# Antibody swaps against a Meloidogyne CID domain-containing protein

Target, a CID domain-containing protein from Meloidogyne: MVSASEAAEEYRAVLSDLSRNDKTQINLLTILAEDYASYSSEIVGVIEETLYKCSVPLKIVMLYVIDSIVKNVQITGGYRELFAKKIVDMIVHVFKEVDIS

Starting Fv, with heavy (HC) and light (LC) chains each numbered sequentially: VH: DVQLQESGPSLVKPSQTLSLTCSVTGDSVSSDVWSWIRKFPGNRLEYMGYVHDSRRHYYNPSLKSRISITRDTSKNQYYLDLNSVTTEDTATYYCANAYGYYWGQGTLVTVSA VL: DIVLTQSPATLSVTPGNSVSLSCRASQSIGNGLHWYQQKSHESPRLLIKAASTLMSGIPSRFSGSGSGTDFTLSINSVETEDFGMYFCQQRYVALKTFGGGTKLEIK

This is the structural model for those sequences.
């Protein structure tokens, strides 16, 4: 039985291996998000935190992770709705950071 | 187009290891996550697990002590090894990507003395 | 394990009529349900993902509905090519389990 905090920490560990637009790693992160769909709010929190804190080049890759999850893990009331609440702020943040770099 | 094809023995004796290969064409085995599923006589389907790389996999707990799923990027293949088989392991074995979008044609493996 | 119970086990229908196939989950799985069709001597084919999203190339007479524990696959105006087995699969947790199947056969 995996707890919410264990799921979040595993996701964070796998996410920390992402350093560039790596299709294989993005697919793994997507499958893991599906495996932990019952903890979707915790997983979204990890992704959000990482997006704001990570390097500028990686911020764009984080948007690809979000896109992959929304396209492939279609759970009503889950990832699509959770990201929809945050995605405008995330996109604005990424583009502002790209502009000043 | 992505295509998957299972290969391996059709007959395995009890207590031996069942070893199957899935050959992937039309994409790299390193660009997706790959799974094995089996269908027993009587039409019951069982998810066996998936592999991403040597450090990341998932195995059905009912098979955990007996199963290994691995891949070889240089051959563009991934593998199923199921140890200590019994007649209850007789099934059609399918390879598929983890999303369920692409499936092989299936290979029947009979476990019999 | 999350158990999926499909009913009926066998459904006999005259071509042209409409049918509904049931899949019930032992716990809530949101919309984390796939529907597969498997005809004799073929591999499973994904018809519907995430309870209601029709896969590319699947005829519009197929539709899916439901969320939580109760899911339905509907086929409007069954055609002869539709006969075969139908399986639901949950993808809500890591262990992806399947229902026992419904056989759709000619009446």
């Amino acid at each position: 039985m995996v707890s919410a905090s264990e799921a979040a920490e595993e996701y964070r560990a796998v996410l920390s291996d992402l350093s560039r637009n790596d299709k294989t790693q993005i697919n793994l992160l997507t499958i893991l998000a599906e495996d932990y769909a019952s903890y979707s709010s915790e997983i979204v929190g990890v992704i959000e935190e990482t997006l704001y804190k990570c390097s500028v080049p990686l911020k764009i890759v984080m948007l690809y992770v979000i896109d992959s999850i929304v396209k492939n893990v279609q759970i009503t009331g889950g990832y699509r709705e959770l990201f929809a609440k945050k995605i405008v702020d995330m996109i604005v943040h990424v583009f502002k950071e790209v502009d000043i770099s | 187009d992505v295509q998957l094809q299972e290969s391996g023995p059709s007959l395995v004796k009890p207590s031996q290891t069942l070893s199957l290969t899935c050959s992937v064409t039309g994409d790299s085995v390193s660009s997706d996550v790959w799974s094995w599923i089996r269908k027993f006589p009587g039409n019951r389907l069982e998810y066996m697990g998936y592999v991403h790389d040597s450090r990341r996999h998932y195995y059905n707990p009912s098979l955990k002590s007996r199963i290994s799923i691995t891949r070889d990027t240089s051959k563009n293949q991934y593998y199923l090894d199921l140890n200590s088989v019994t007649t209850e392991d007789t099934a059609t074995y399918y390879c598929a990507n983890a999303y369920g979008y692409y499936w092989g044609q299936g290979t029947l493996v009979t476990v019999s003395a | 394990d999350i158990v999926l119970t499909q009913s009926p086990a066998t459904l006999s229908v005259t071509p042209g009529n409409s049918v509904s196939l049931s899949c019930r989950a032992s716990q809530s799985i949101g919309n984390g349900l796939h529907w597969y069709q498997q005809k004799s001597h073929e591999s499973p084919r994904l018809l519907i993902k995430a309870a209601s999203t029709l896969m590319s190339g699947i005829p519009s007479r197929f539709s899916g509905s439901g969320s939580g524990t109760d899911f339905t696959l509907s086929i409007n105006s069954v055609e002869t090519e539709d006969f075969g087995m139908y399986f639901c699969q949950q993808r809500y947790v890591a262990l992806k389990t399947f229902g026992g199947g419904t056989k759709l056969e000619i009446k």

All structures and binding outcomes here are computed predictions rather than measurements.

1. HC H52S + HC A98W + LC A94Y is predicted to bind worse than the starting design. HC His52 originally lies against target Thr24 and Leu28 and hydrogen-bonds to the Thr24 backbone, while HC Ala98 and LC Ala94 touch target Ile31 and Asp35, respectively. Two aromatics may be too bulky for the alanine sites, but the variant has no reliable pose to confirm this.

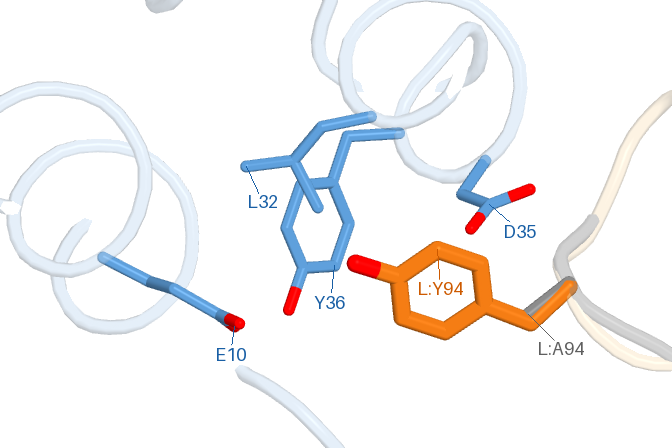
LC A94Y overlaid on the earlier pose near target Leu32, Asp35 and Tyr36, with the old side chain gray, the new one orange and target residues blue. Dashes in these pictures mark polar contacts in a single prediction; the discussion ignores those that don't recur across predictions.

2. HC D32T + HC Y99H + LC A50D is less likely to bind, by the model. HC Asp32 only grazes target Asn27, but HC Tyr99 hydrogen-bonds to it and rests on target Thr30, Ile31 and Asn72. LC Ala50 sits against target Gln74, where a charge may be unwelcome. The new contacts are uncertain, and no single swap can be blamed.

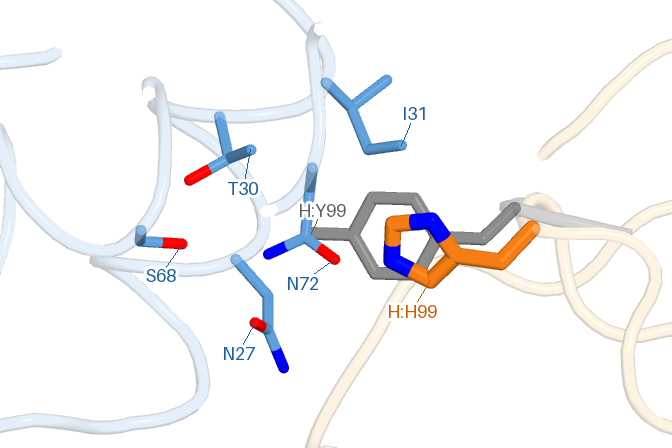
HC Y99H on the earlier pose, beside target Asn27, Thr30, Ile31 and Asn72.

3. With LC N31F + LC A50G + LC A94D, predicted binding weakens. LC Asn31 hydrogen-bonds to the target backbone from Gln74 to Thr76, which a phenyl ring cannot do. Glycine removes the methyl touching target Gln74, and the added aspartate could repel target Asp35. These are inferences, as the model cannot place the variant with confidence.

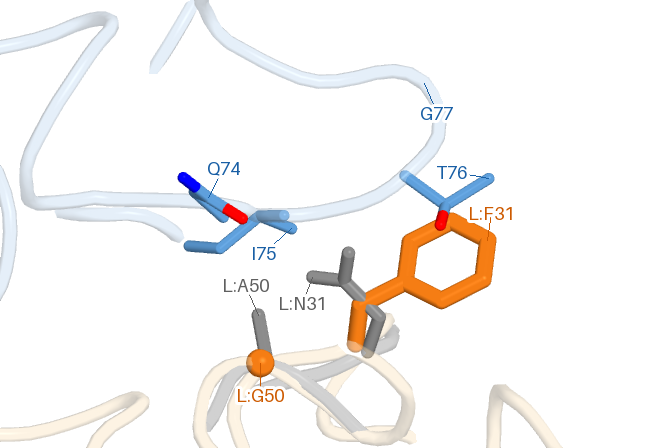
LC N31F + LC A50G superimposed on the earlier pose, along target Gln74 to Gly77.

4. HC S31D is predicted to bind much more tightly and becomes the running best. Like the serine, this CDR-H1 aspartate leans on target Lys23 and hydrogen-bonds through its backbone to target Asn27. A negative charge beside lysine is plausibly favorable. However, HC Asp27 loses its salt bridge to that lysine and HC Ser30 its backbone bond to target Thr24, so the contacts do not explain so large a gain.

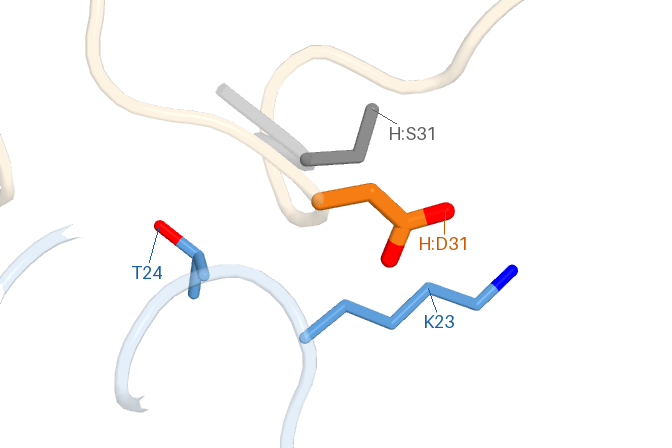
HC S31D beside target Lys23 and Thr24.

5. HC D31W + LC N31I + LC K49Q is predicted to be very harmful. The swaps remove the new charge near target Lys23, the amide that bonds to the target's Gln74 to Thr76 loop, and a framework lysine that reaches the backbone of target Lys71. No dependable pose emerges, and any of these polar losses could matter.

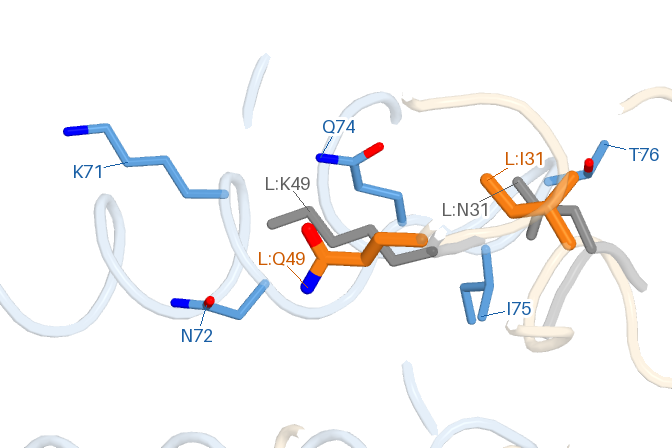
LC N31I + LC K49Q on the earlier pose, near target Lys71, Gln74, Ile75 and Thr76.

6. HC H57F + LC N31D + LC G32R is predicted to bind better, and all three swaps carry forward. In CDR-L1, Gly32 has no lasting target contact, whereas LC Arg32 forms a salt bridge with target Glu34, lies along Val73 and Ile75, and hydrogen-bonds to the Gln74 backbone. LC Asp31 bonds to target Thr76 but gives up the asparagine's bonds to the Gln74 and Ile75 backbone. HC position 57 makes no stable contact either way. The arginine's reach is a plausible benefit, though this trial does not isolate it.

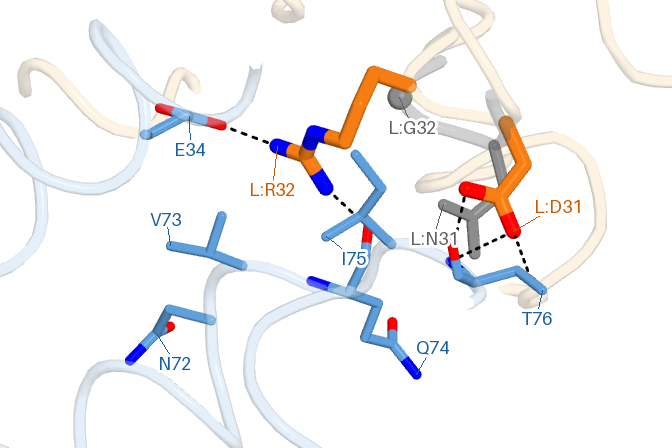
LC N31D + LC G32R with target Glu34 and Val73 to Thr76.

7. LC R32K makes the design far less likely to bind, by the model. Lysine keeps the charge, yet the complex can no longer be placed reliably. Arginine's longer side chain and flat guanidinium group probably let it engage target Glu34 and the Gln74 backbone at once, which a single amine would struggle to do.

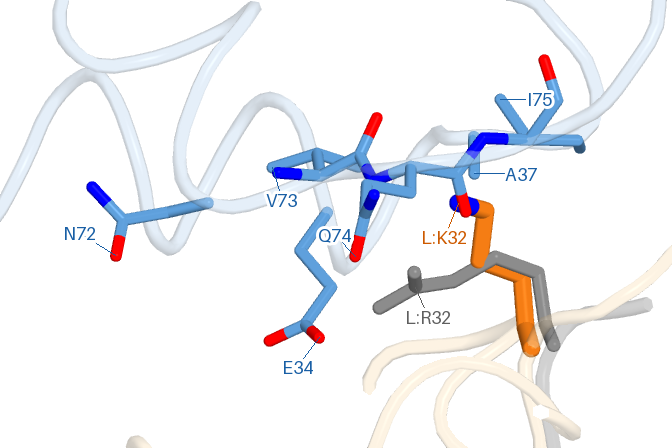
LC R32K overlaid on the earlier pose, near target Glu34, Val73, Gln74 and Ile75.

8. LC R91S is predicted to bind much more weakly. This CDR-L3 arginine rests against target Glu34 and forms a salt bridge with it, while serine is short and neutral. The variant's pose is unresolved, but the result suggests that LC Arg32 alone is not enough at this glutamate.

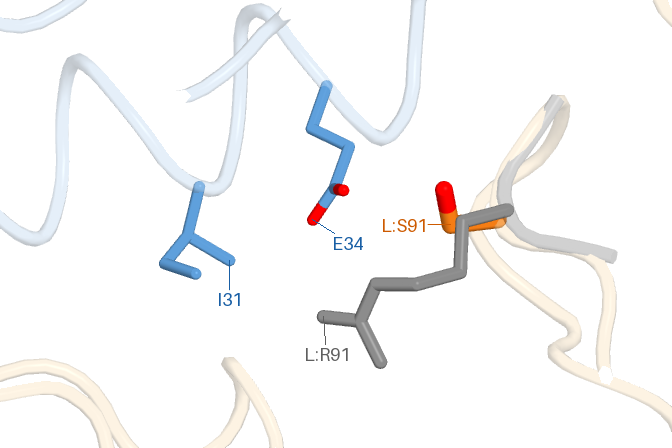
LC R91S on the earlier pose, with target Ile31 and Glu34.

9. For LC Y92H, the prediction is much worse binding. The CDR-L3 tyrosine touches both target Ser38 and Ile75, whereas histidine only hydrogen-bonds to Ser38. LC Arg32 also loses its hold on target Glu34 and Val73, salt bridge included, and picks up Ala37. The larger ring may therefore help position the arginine. A restored bond from HC Ser30 to target Thr24 does not compensate.

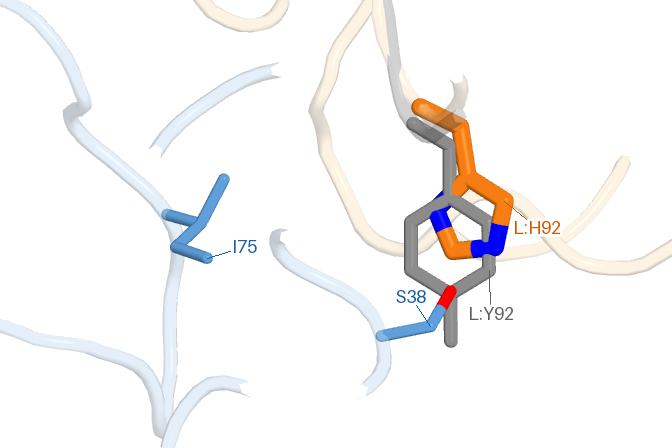
LC Y92H beside target Ser38 and Ile75.

10. LC D31S is predicted to be strongly harmful. The aspartate lies against target Ile75 and hydrogen-bonds to both the backbone and side chain of Thr76. Serine can hydrogen-bond too, but may be too short to reproduce that arrangement. Its own contacts cannot be assigned with confidence.

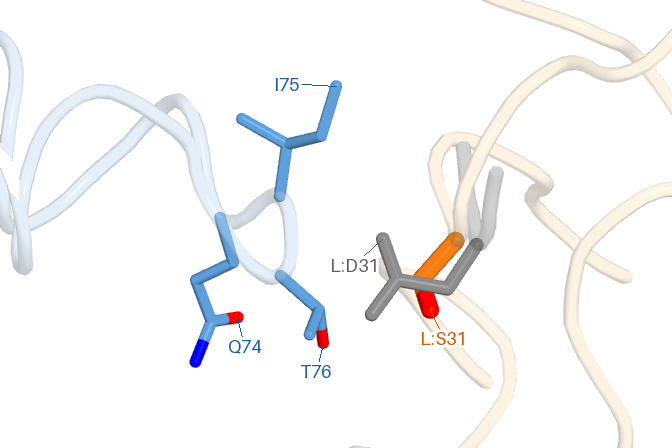
LC D31S superimposed on the earlier pose, by target Gln74, Ile75 and Thr76.

11. HC S30G + HC R56K + LC V93H is far less likely to bind, by the model. In the running best, HC Arg56 of CDR-H2 lies across target Val14 and Leu28 and pairs with Asp17. HC Ser30 and LC Val93 merely brush target Thr24 and Asp35, respectively. Losing the arginine is a natural suspect, but three simultaneous swaps and an uncertain pose leave the cause open.

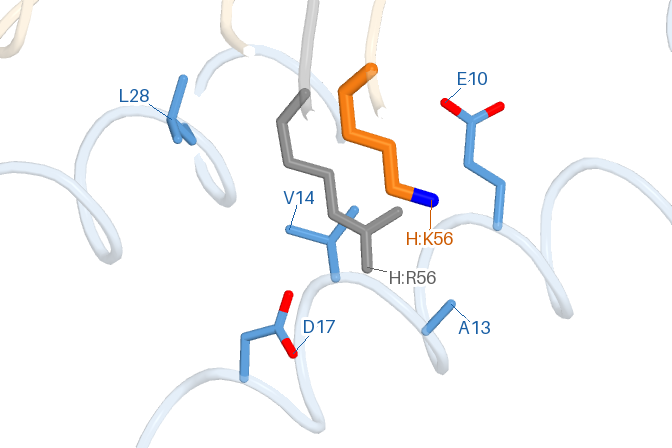
HC R56K near target Val14, Asp17 and Leu28.

12. HC Y99L is predicted to be helpful and joins the running best. Leucine keeps this CDR-H3 position against target Ile31 and Asn72, while dropping the tyrosine's contacts with Thr30 and Asn27, including the hydrogen bond. Elsewhere, LC Thr53 gains packing against target Gln74. A branched aliphatic side chain may fit target Ile31 better, and the hydroxyl appears dispensable.

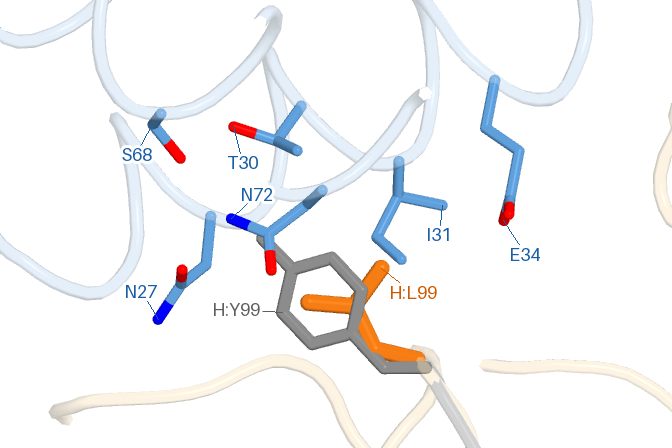
HC Y99L with target Asn27, Thr30, Ile31 and Asn72.

13. LC R32S is predicted to bind more weakly. Serine only skims target Ala37 and Ile75, giving up the salt bridge to Glu34 and the bond to the Gln74 backbone. LC Thr53, Tyr92 and Lys96 also lose packing against target Gln74, Ile75 and Glu34, respectively. With lysine and serine both disfavored, the site seems to need arginine's combination of reach, charge and hydrogen bonding.

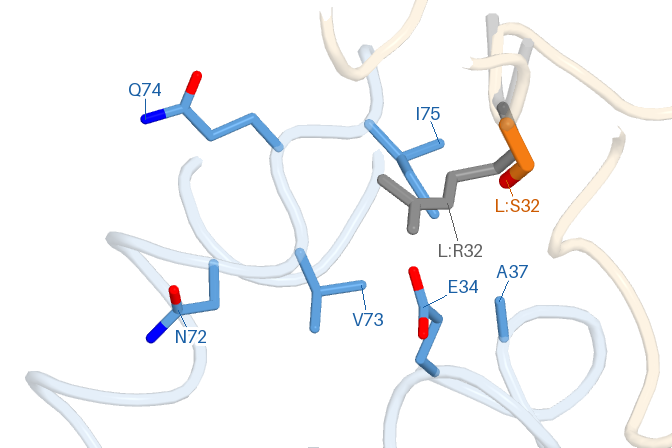
LC R32S near target Glu34, Ala37, Gln74 and Ile75.

14. Predicted binding falls sharply with HC H52V + HC R56M + HC Y101N. HC His52 hydrogen-bonds to target Gln25, HC Arg56 pairs with target Asp17, and HC Tyr101 hydrogen-bonds to target Asn72. Valine and methionine cannot replace those polar groups, and asparagine may not reach as far as tyrosine. The variant has no trustworthy pose, and the three effects cannot be separated.

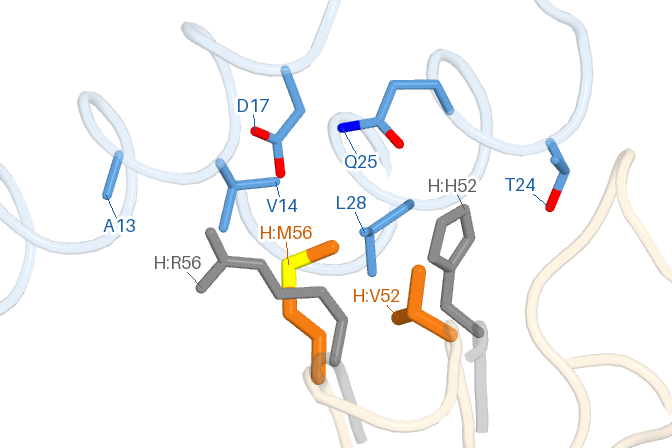
HC R56M + HC H52V on the earlier pose, near target Asp17, Thr24, Gln25 and Leu28.

15. LC Y92W is predicted to bind worse. Tryptophan keeps the contact with target Ser38 but trades Ile75 for Ala37, and LC Lys96 loses its packing against target Glu34. Both histidine and tryptophan miss target Ile75, suggesting that tyrosine's shape matters more than aromatic character alone.

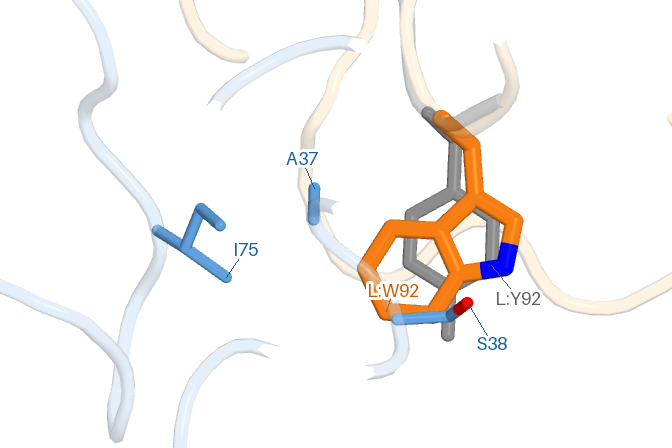
LC Y92W beside target Ala37, Ser38 and Ile75.

The best design overall comes from trial 12 and is predicted to bind much better than the start, with a confidently modelled interface. It carries HC S31D + HC H57F + HC Y99L + LC N31D + LC G32R.

Final sequence: VH: DVQLQESGPSLVKPSQTLSLTCSVTGDSVSDDVWSWIRKFPGNRLEYMGYVHDSRRFYYNPSLKSRISITRDTSKNQYYLDLNSVTTEDTATYYCANALGYYWGQGTLVTVSA VL: DIVLTQSPATLSVTPGNSVSLSCRASQSIGDRLHWYQQKSHESPRLLIKAASTLMSGIPSRFSGSGSGTDFTLSINSVETEDFGMYFCQQRYVALKTFGGGTKLEIK

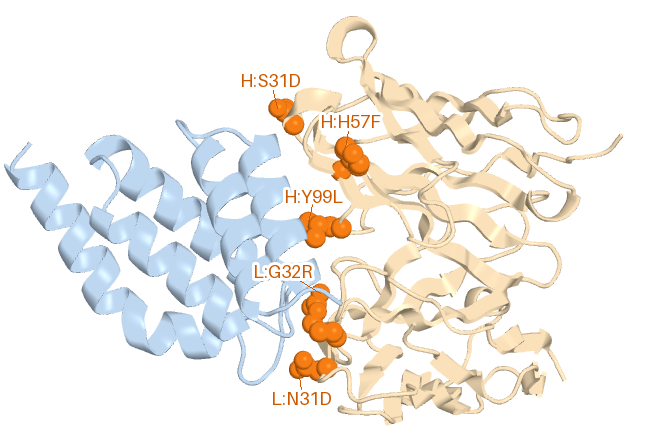
The whole final complex, with the target pale blue, the binder pale orange and side chains that differ from the start as orange spheres.

For this target, the predictions favor positive side chains facing its acidic helix residues: LC Arg32 and Arg91 at target Glu34, and LC Lys96 at target Asp35. Along the target's Val73 to Thr76 loop, they favor hydrogen bonds from LC Asp31 and Arg32, with LC Tyr92 spanning target Ser38 and Ile75. On the heavy chain, they favor an acidic Asp31 beside target Lys23 and an aliphatic Leu99 against target Ile31. HC Arg55 and Arg56 at target Asp17, HC His52 at target Gln25 and HC Tyr101 at target Asn72 also support the modelled interface, though none of these, nor LC Lys96, is tested alone.

The predictions argue against replacing either LC arginine at target Glu34 (even with lysine at position 32), shortening LC Asp31 to serine, or resizing the ring of LC Tyr92. More tentatively, since the evidence comes from combined swaps, they discourage bulky residues at HC Ala98 and LC Ala94, and hydrophobic replacements for the binder's polar contacts.